Engineer: This site mixes exposed leucines, a proline and a phenylalanine with lysines and acidic residues, so a binder has to cover greasy surface while accommodating the charges beside it. The target comes from hybrid signal transduction histidine kinase I of Cytophagales.

Its sequence is: MESSLAGVRVLIVDDNTLNLKLFSKLIAKWGAMTATAENGKQAVDMVRQHQENLTPYHVIIMDLQMPVMDGATACRTIREFDQSVVILAASANELLKEEMMLSGFTDCVLKPFDTAQLHEKLIASIT

The starting minibinder, 63 residues long, is: PRRYTREEAREALLREFLKWMERGDYDIAELWLQFMMVLLGAGNPEVRRLARALYEARRRAAQ

Backbone model:
Amino acid sequence: MESSLAGVRVLIVDDNTLNLKLFSKLIAKWGAMTATAENGKQAVDMVRQHQENLTPYHVIIMDLQMPVMDGATACRTIREFDQSVVILAASANELLKEEMMLSGFTDCVLKPFDTAQLHEKLIASIT
Amino acid sequence: PRRYTREEAREALLREFLKWMERGDYDIAELWLQFMMVLLGAGNPEVRRLARALYEARRRAAQ
């Protein structure tokens, strides 16, 4: 388990500092390299920069409701230049499949989530 | 769409807190406790008991 995400770059996007800290610690325990963004605009900028630098993110965990730019808008913006990155929507409610497809999300995780659910979704996203 | 009830959320957060307490990772356990404080309030009796348990566990680990 602890190296199951070795070599994986994960971006965690959430305006709540507690969410950022928790997900960073959990995901790093599984061997991933993690970075955090506090809104959708920052996330888009970071994804673009890393793609230009040839160190692209493999997975983004994207909160839906954030100030400045929400998660759906950020997801659509990222899909304009990165079609391959996995983007998991983080939501208090299940998203309809149509809503995910229209925004470009790969899948979703429910809040609050447990460690096993988060790990399972991340593993599924890279295999 | 499905959403967690308050009681379901409390149970999930408690389960995670206890799991990480048992593993001895008190930094992660504390983060789960902070989620419980947001949900239930810092003055909630369960939150206060868990906070005390965390404090005692950290103290014993620090010697």

Analyst: All structures and binding outcomes here are computational estimates, and none has been measured. Each design makes swaps in the parent, meaning the best binder so far.

Engineer: Is E16D a gain or a loss for binding, in your view?

Analyst: A large predicted loss. Binder E16, on helix 1, hydrogen-bonds to the backbone and side chain of target T115, despite the like charge of target D114 nearby. Aspartate keeps the charge but is a carbon shorter, so it may fall short of those bonds. The variant has no reliable placement on the target, which leaves its contacts unknown.

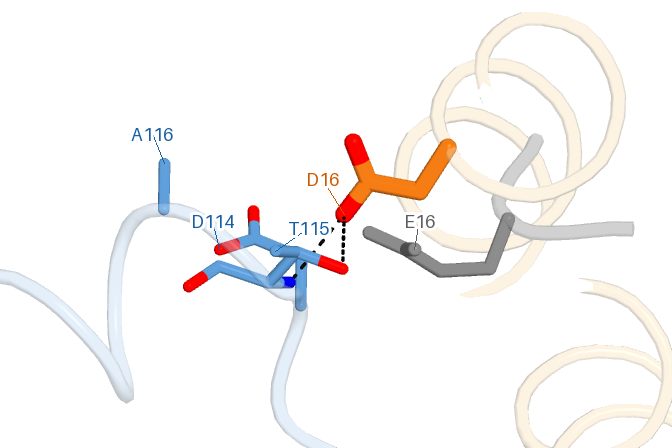
E16D beside target D114, T115 and A116, with the old side chain gray, the new one orange and target residues blue. Dashes in these pictures mark polar contacts in a single prediction; the text follows the consensus of the predictions, so the two can differ.

Engineer: Would I28Y with F35Y tighten or loosen the grip?

Analyst: Loosen it greatly, by prediction. On the parent's helix 2, I28 lies against target K25, L26 and K29, and F35 against target L18, N19 and L22. The tyrosines add bulk and hydroxyls, but no dependable complex emerges, and this pair cannot tell us which swap is responsible.

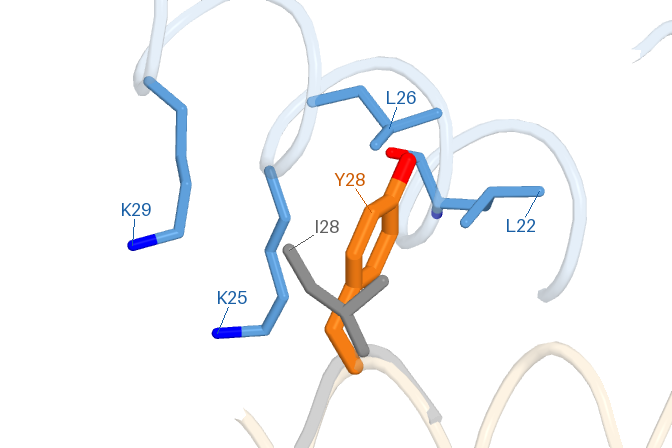
I28Y laid onto the parent's pose, with target L22, K25, L26 and K29.

Engineer: Imagine a binder differing from the parent only by Q34W. How does its affinity compare?

Analyst: Its predicted affinity is far lower. Binder Q34, on helix 2, rests on target L18. Tryptophan might seem a natural partner for leucine, yet the variant finds no settled position. Perhaps this spot suits a slimmer, polar side chain.

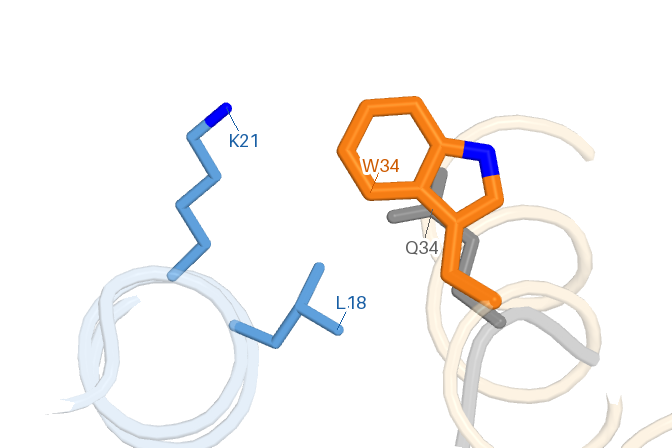
Q34W near target L18 and K21.

Engineer: Would E16L with R23K raise or lower binding?

Analyst: Lower it sharply, the predictions say. Leucine cannot make the hydrogen bonds of binder E16 to target T115. Lysine keeps the charge that binder R23 uses in a salt bridge to target E2, though with less reach. I suspect the leucine, but the swaps come together and the new contacts are unresolved.

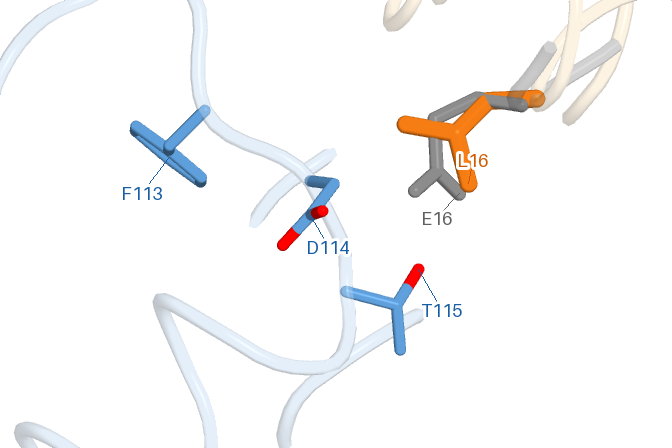
E16L with target F113, D114 and T115.

Engineer: True or false: with E16R and F35L, the design binds less well than the parent.

Analyst: True, it is expected to bind far less well. Arginine could in principle pair with target D114, but it cannot accept hydrogen bonds from target T115 as glutamate can. Leucine also removes the ring lying over target L18, N19 and L22. Either could matter, and the bound arrangement is uncertain.

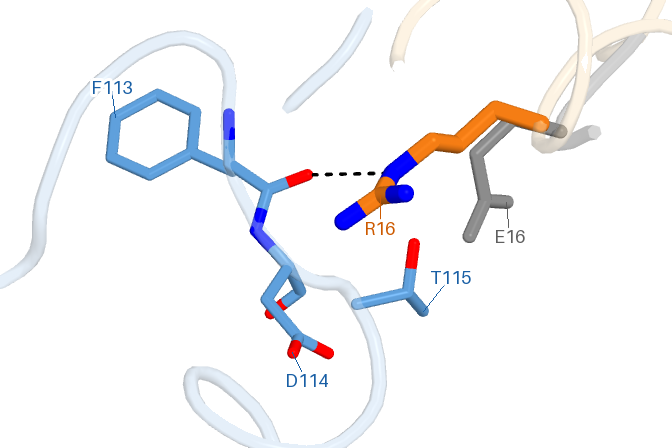
E16R beside target F113, D114 and T115.

Engineer: Do you count D25K as a gain or a loss?

Analyst: A heavy computed loss. Binder D25, in the loop between helices 1 and 2, forms a salt bridge with target K29. The variant yields no trustworthy pose, but reversing the charge plausibly turns that attraction into repulsion.

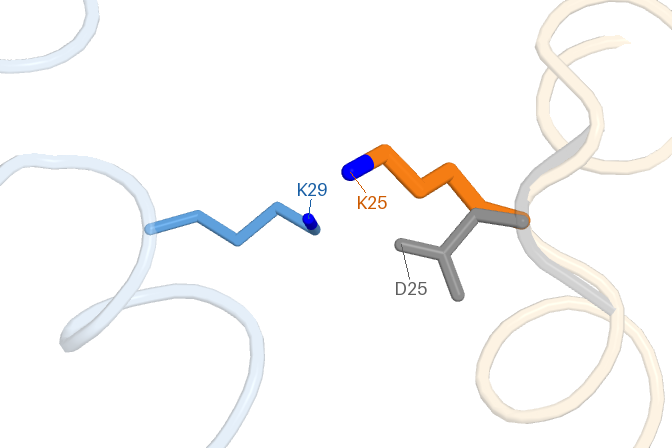
D25K laid onto the parent's pose, next to target K29.

Engineer: Does P1Y tighten or loosen the hold?

Analyst: Neither, in the predictions. Binder P1, at the tip of the N-terminal loop, only grazes target N93 and E94, whereas tyrosine settles against target E94 and L96. Meanwhile binder W20 loses its contact with target K29 and its hydrogen bond to target T115. The changes may cancel, and the starting design remains the parent.

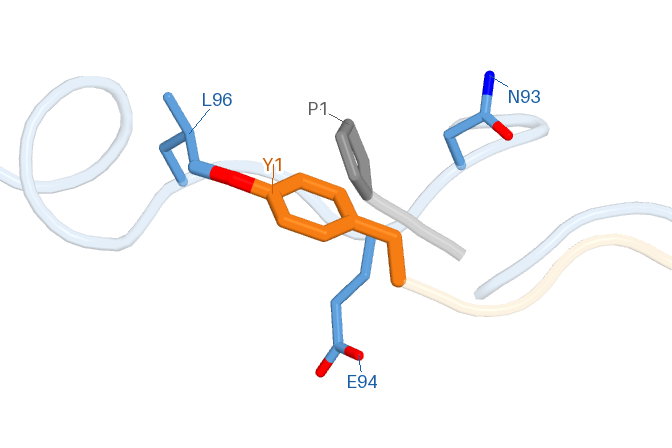
P1Y with target N93, E94 and L96.

Engineer: Suppose the only differences are E16Y and D25E. How does affinity compare?

Analyst: Modelled affinity is much lower. Tyrosine puts a bulky ring where the binder's carboxylate meets target T115. Glutamate at binder position 25 preserves the charge facing target K29, though its extra length could misalign the salt bridge. No credible complex is available, and the effects cannot be separated.

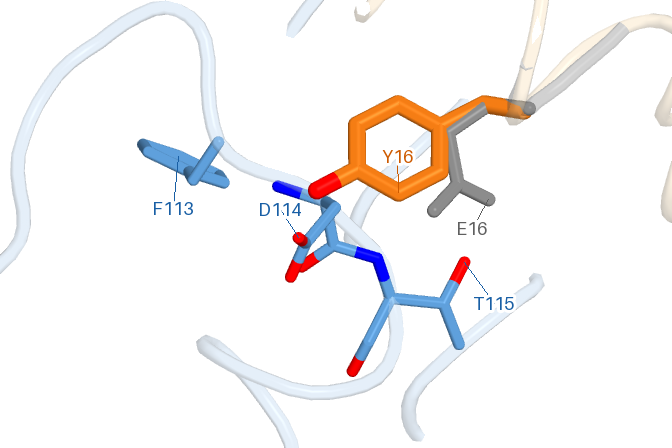
E16Y laid onto the parent's pose, with target F113, D114 and T115.

Engineer: Relative to the parent, should W20G raise or lower binding?

Analyst: It is expected to lower it greatly. Binder W20, on helix 1, covers target L26 and K29 and hydrogen-bonds to target T115. Glycine has no side chain for either job and may also weaken the helix. Where this variant would sit is unclear.

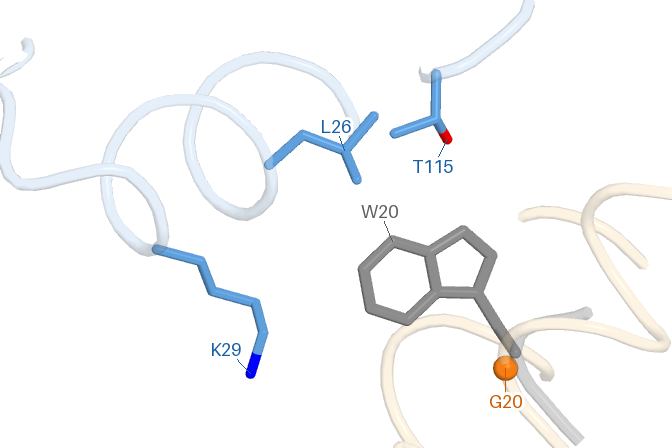
W20G with target L26, K29 and T115.

Engineer: True or false: E16Q with I28Y weakens binding.

Analyst: True, by a wide predicted margin, with no clear docking position. Glutamine keeps the length of binder E16 but changes its charge and hydrogen bonding toward target T115. Tyrosine may crowd the space isoleucine fills beside target L26. Both designs containing I28Y fare badly, but each carries another swap.

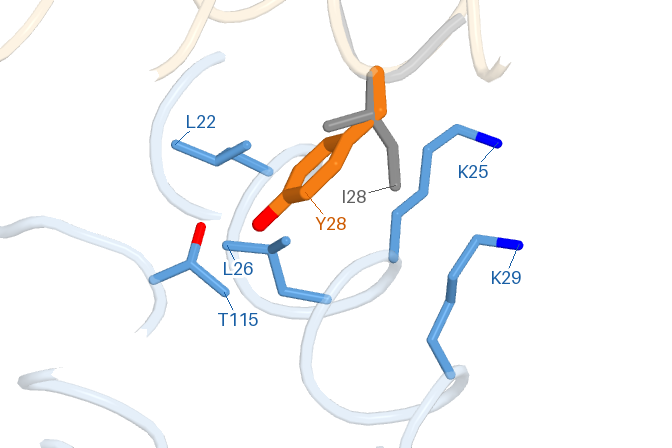
I28Y laid onto the parent's pose, among target L22, K25, L26, K29 and T115.

Engineer: Is L31F a gain or a loss?

Analyst: A large loss, as modelled. Binder L31, on helix 2, nestles among target L18, K21 and L22. Phenylalanine is also hydrophobic, so the likely trouble is shape, a broad ring in a space suited to leucine. There is no firm pose to confirm that.

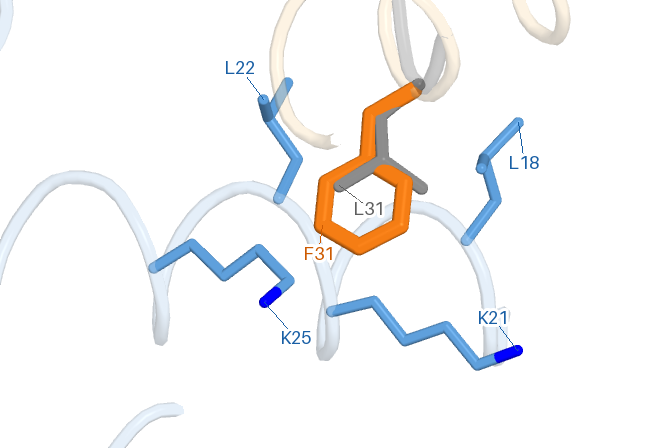
L31F laid onto the parent's pose, with target L18, K21, L22 and K25.

Engineer: Would R2E with F35I tighten or loosen the grip?

Analyst: Loosen it, by prediction. Binder R2 only brushes target N93, E94 and L110, and glutamate there might repel that E94. Isoleucine replaces the ring over target L18, N19 and L22 with a smaller, branched group that may cover them poorly. The new contacts are uncertain, and neither swap is isolated.

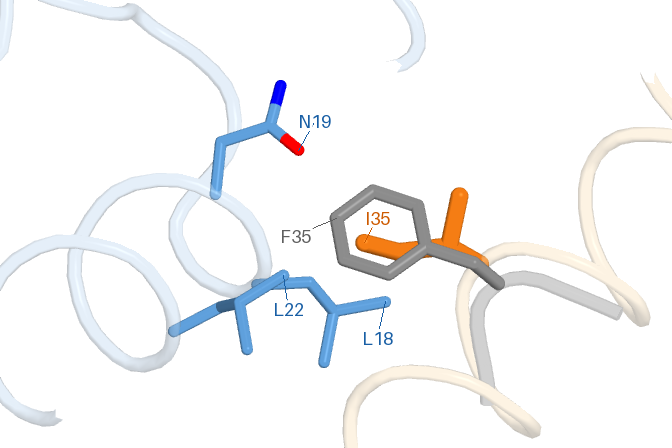
F35I beside target L18, N19 and L22.

Engineer: Picture the parent with just Y4R and Q34M. Where does its affinity stand?

Analyst: Below the parent's, as computed. Binder Y4, in the N-terminal loop, leans on target P112, and arginine gives up that pairing of aromatic ring and proline. Methionine removes the binder's amide beside target L18. Either might contribute, and the variant cannot be placed reliably.

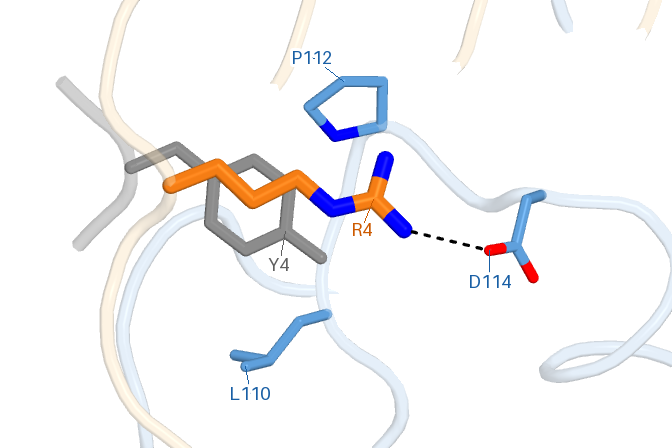
Y4R near target L110, P112 and D114.

Engineer: Would R23G with Q34F raise or lower binding?

Analyst: Lower it, the predictions suggest, again without a settled pose. Glycine cannot keep the salt bridge from binder R23 to target E2, and phenylalanine puts a ring where glutamine meets target L18. Each hydrophobic replacement of binder Q34 accompanies a loss, though only tryptophan appears alone.

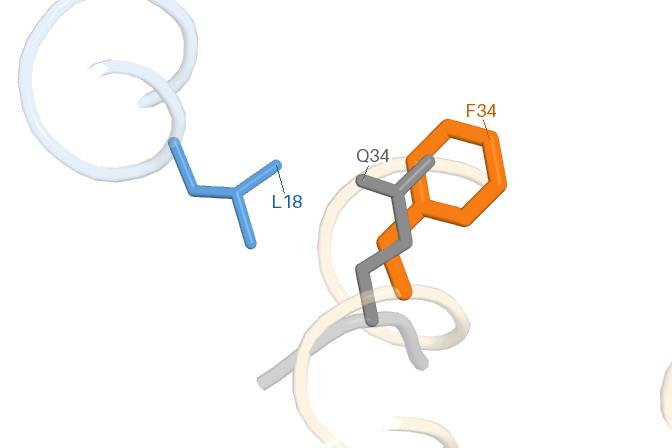
Q34F next to target L18.

Engineer: True or false: with W32F, the binder no longer holds the target as well.

Analyst: False; it is predicted to bind far better, and this design becomes the parent. Binder W32, on helix 2, touches target L22, while phenylalanine touches both L22 and T115 of the target. Binder K19 gains a hydrogen bond to that threonine, although binder E16 stops pressing on target D114 and binder L31 leaves target L18. The smaller ring may let the helices seat more comfortably.

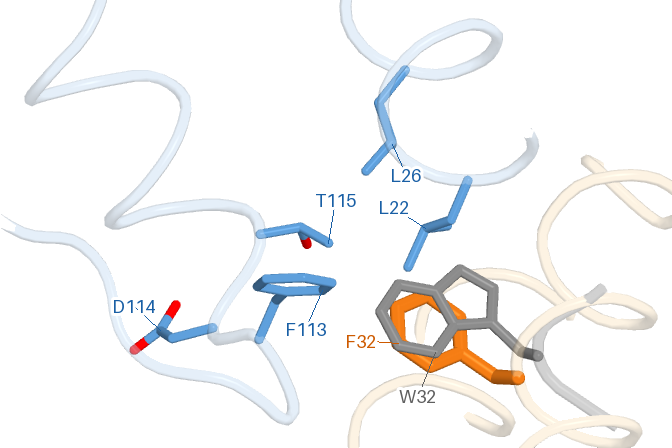
W32F with target L22, L26, F113, D114 and T115.

Engineer: Is R3T a gain or a loss against this parent?

Analyst: A wash, by prediction. Binder R3 rests against target N93, and threonine hydrogen-bonds to it instead. The interactions seem to be of similar worth in this loop, so the parent keeps arginine.

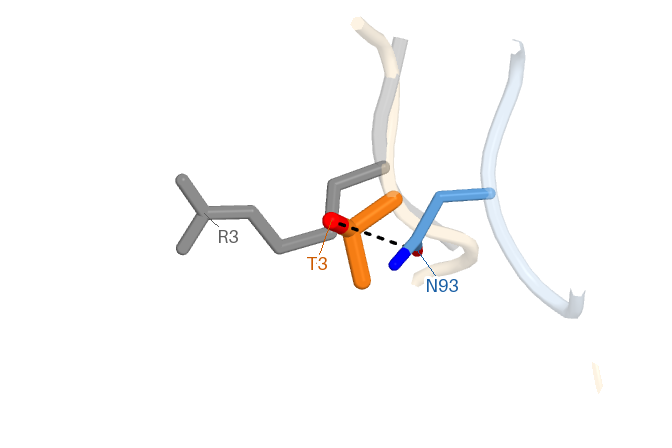
R3T beside target N93.

Engineer: Would P1S with F35Y tighten or loosen the hold?

Analyst: Tighten it, as modelled, and both swaps join W32F in the parent. Binder P1 has no steady contact, whereas serine hydrogen-bonds to the backbone of target E94. Binder Y35 stays on target L18 and L22, reaches target P112 and hydrogen-bonds to target N19, which phenylalanine merely touches. Elsewhere, binder Y4, A9 and L31 pick up target L110, F113 and L18 respectively, while binder I28 lets go of target K25 and K29.

The new hydroxyls may both help, so neither swap gets sole credit. The earlier loss with I28Y and F35Y now points more toward I28Y, though the parent differs.

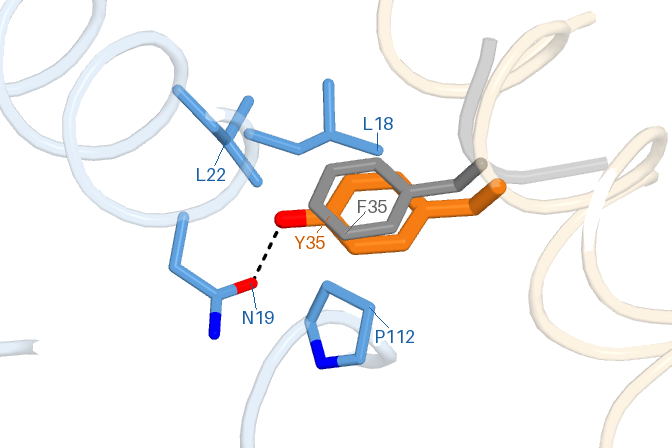
F35Y with target L18, N19, L22 and P112.

Engineer: Imagine adding only A9T. How does affinity compare?

Analyst: Predicted affinity is roughly unchanged. Binder A9, on helix 1, touches target F113, while threonine touches target P112. Binder Y4, A12 and L13 also lose target F113, but binder Y4, W20 and I28 gain packing against target P112, T115 and K25 respectively. It looks like an even trade, and the swap is not kept.

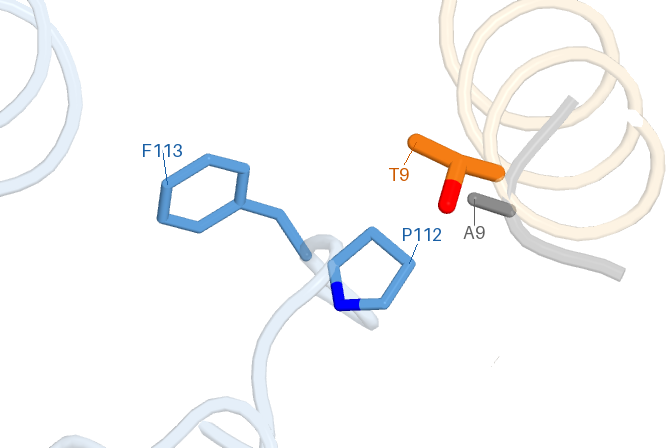
A9T near target P112 and F113.

Engineer: Which design is best overall?

Analyst: The one carrying P1S, W32F and F35Y. It is predicted to bind far better than the start, and its interface is modelled with confidence.

Its sequence is: SRRYTREEAREALLREFLKWMERGDYDIAELFLQYMMVLLGAGNPEVRRLARALYEARRRAAQ

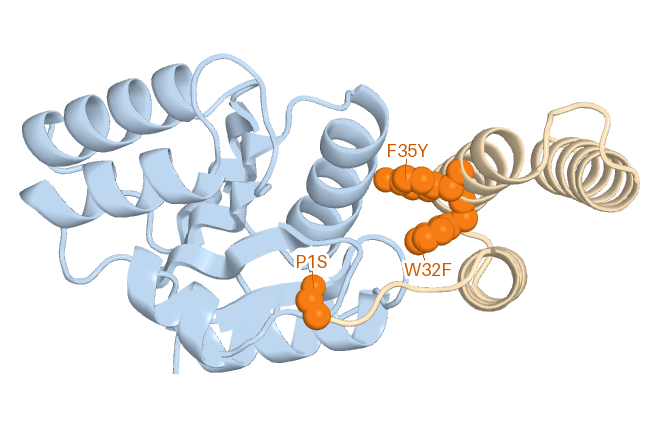
The whole final complex, with the target pale blue, the binder pale orange and the side chains from P1S, W32F and F35Y as orange spheres.

Engineer: What does this target want from a binder?

Analyst: The predictions favor closely fitted hydrophobic side chains over target L18, L22 and L26. On the binder, that means tryptophan at 20, isoleucine at 28, leucine at 31 and phenylalanine rather than tryptophan at 32. An aromatic ring suits position 35, with tyrosine favored alongside serine at 1. Binder Y4, A9, A12 and L13 gather around target F113, and binder positions 1, 3 and 9 tolerate some change.

Among polar contacts, the predictions favor a glutamate at binder 16 that reaches target T115, and an aspartate at binder 25 facing target K29. They argue against shortening that glutamate, reversing that aspartate's charge, stripping away the binder's W20 ring, or putting bulky aromatics at binder positions 31, 34 and, less certainly, 28.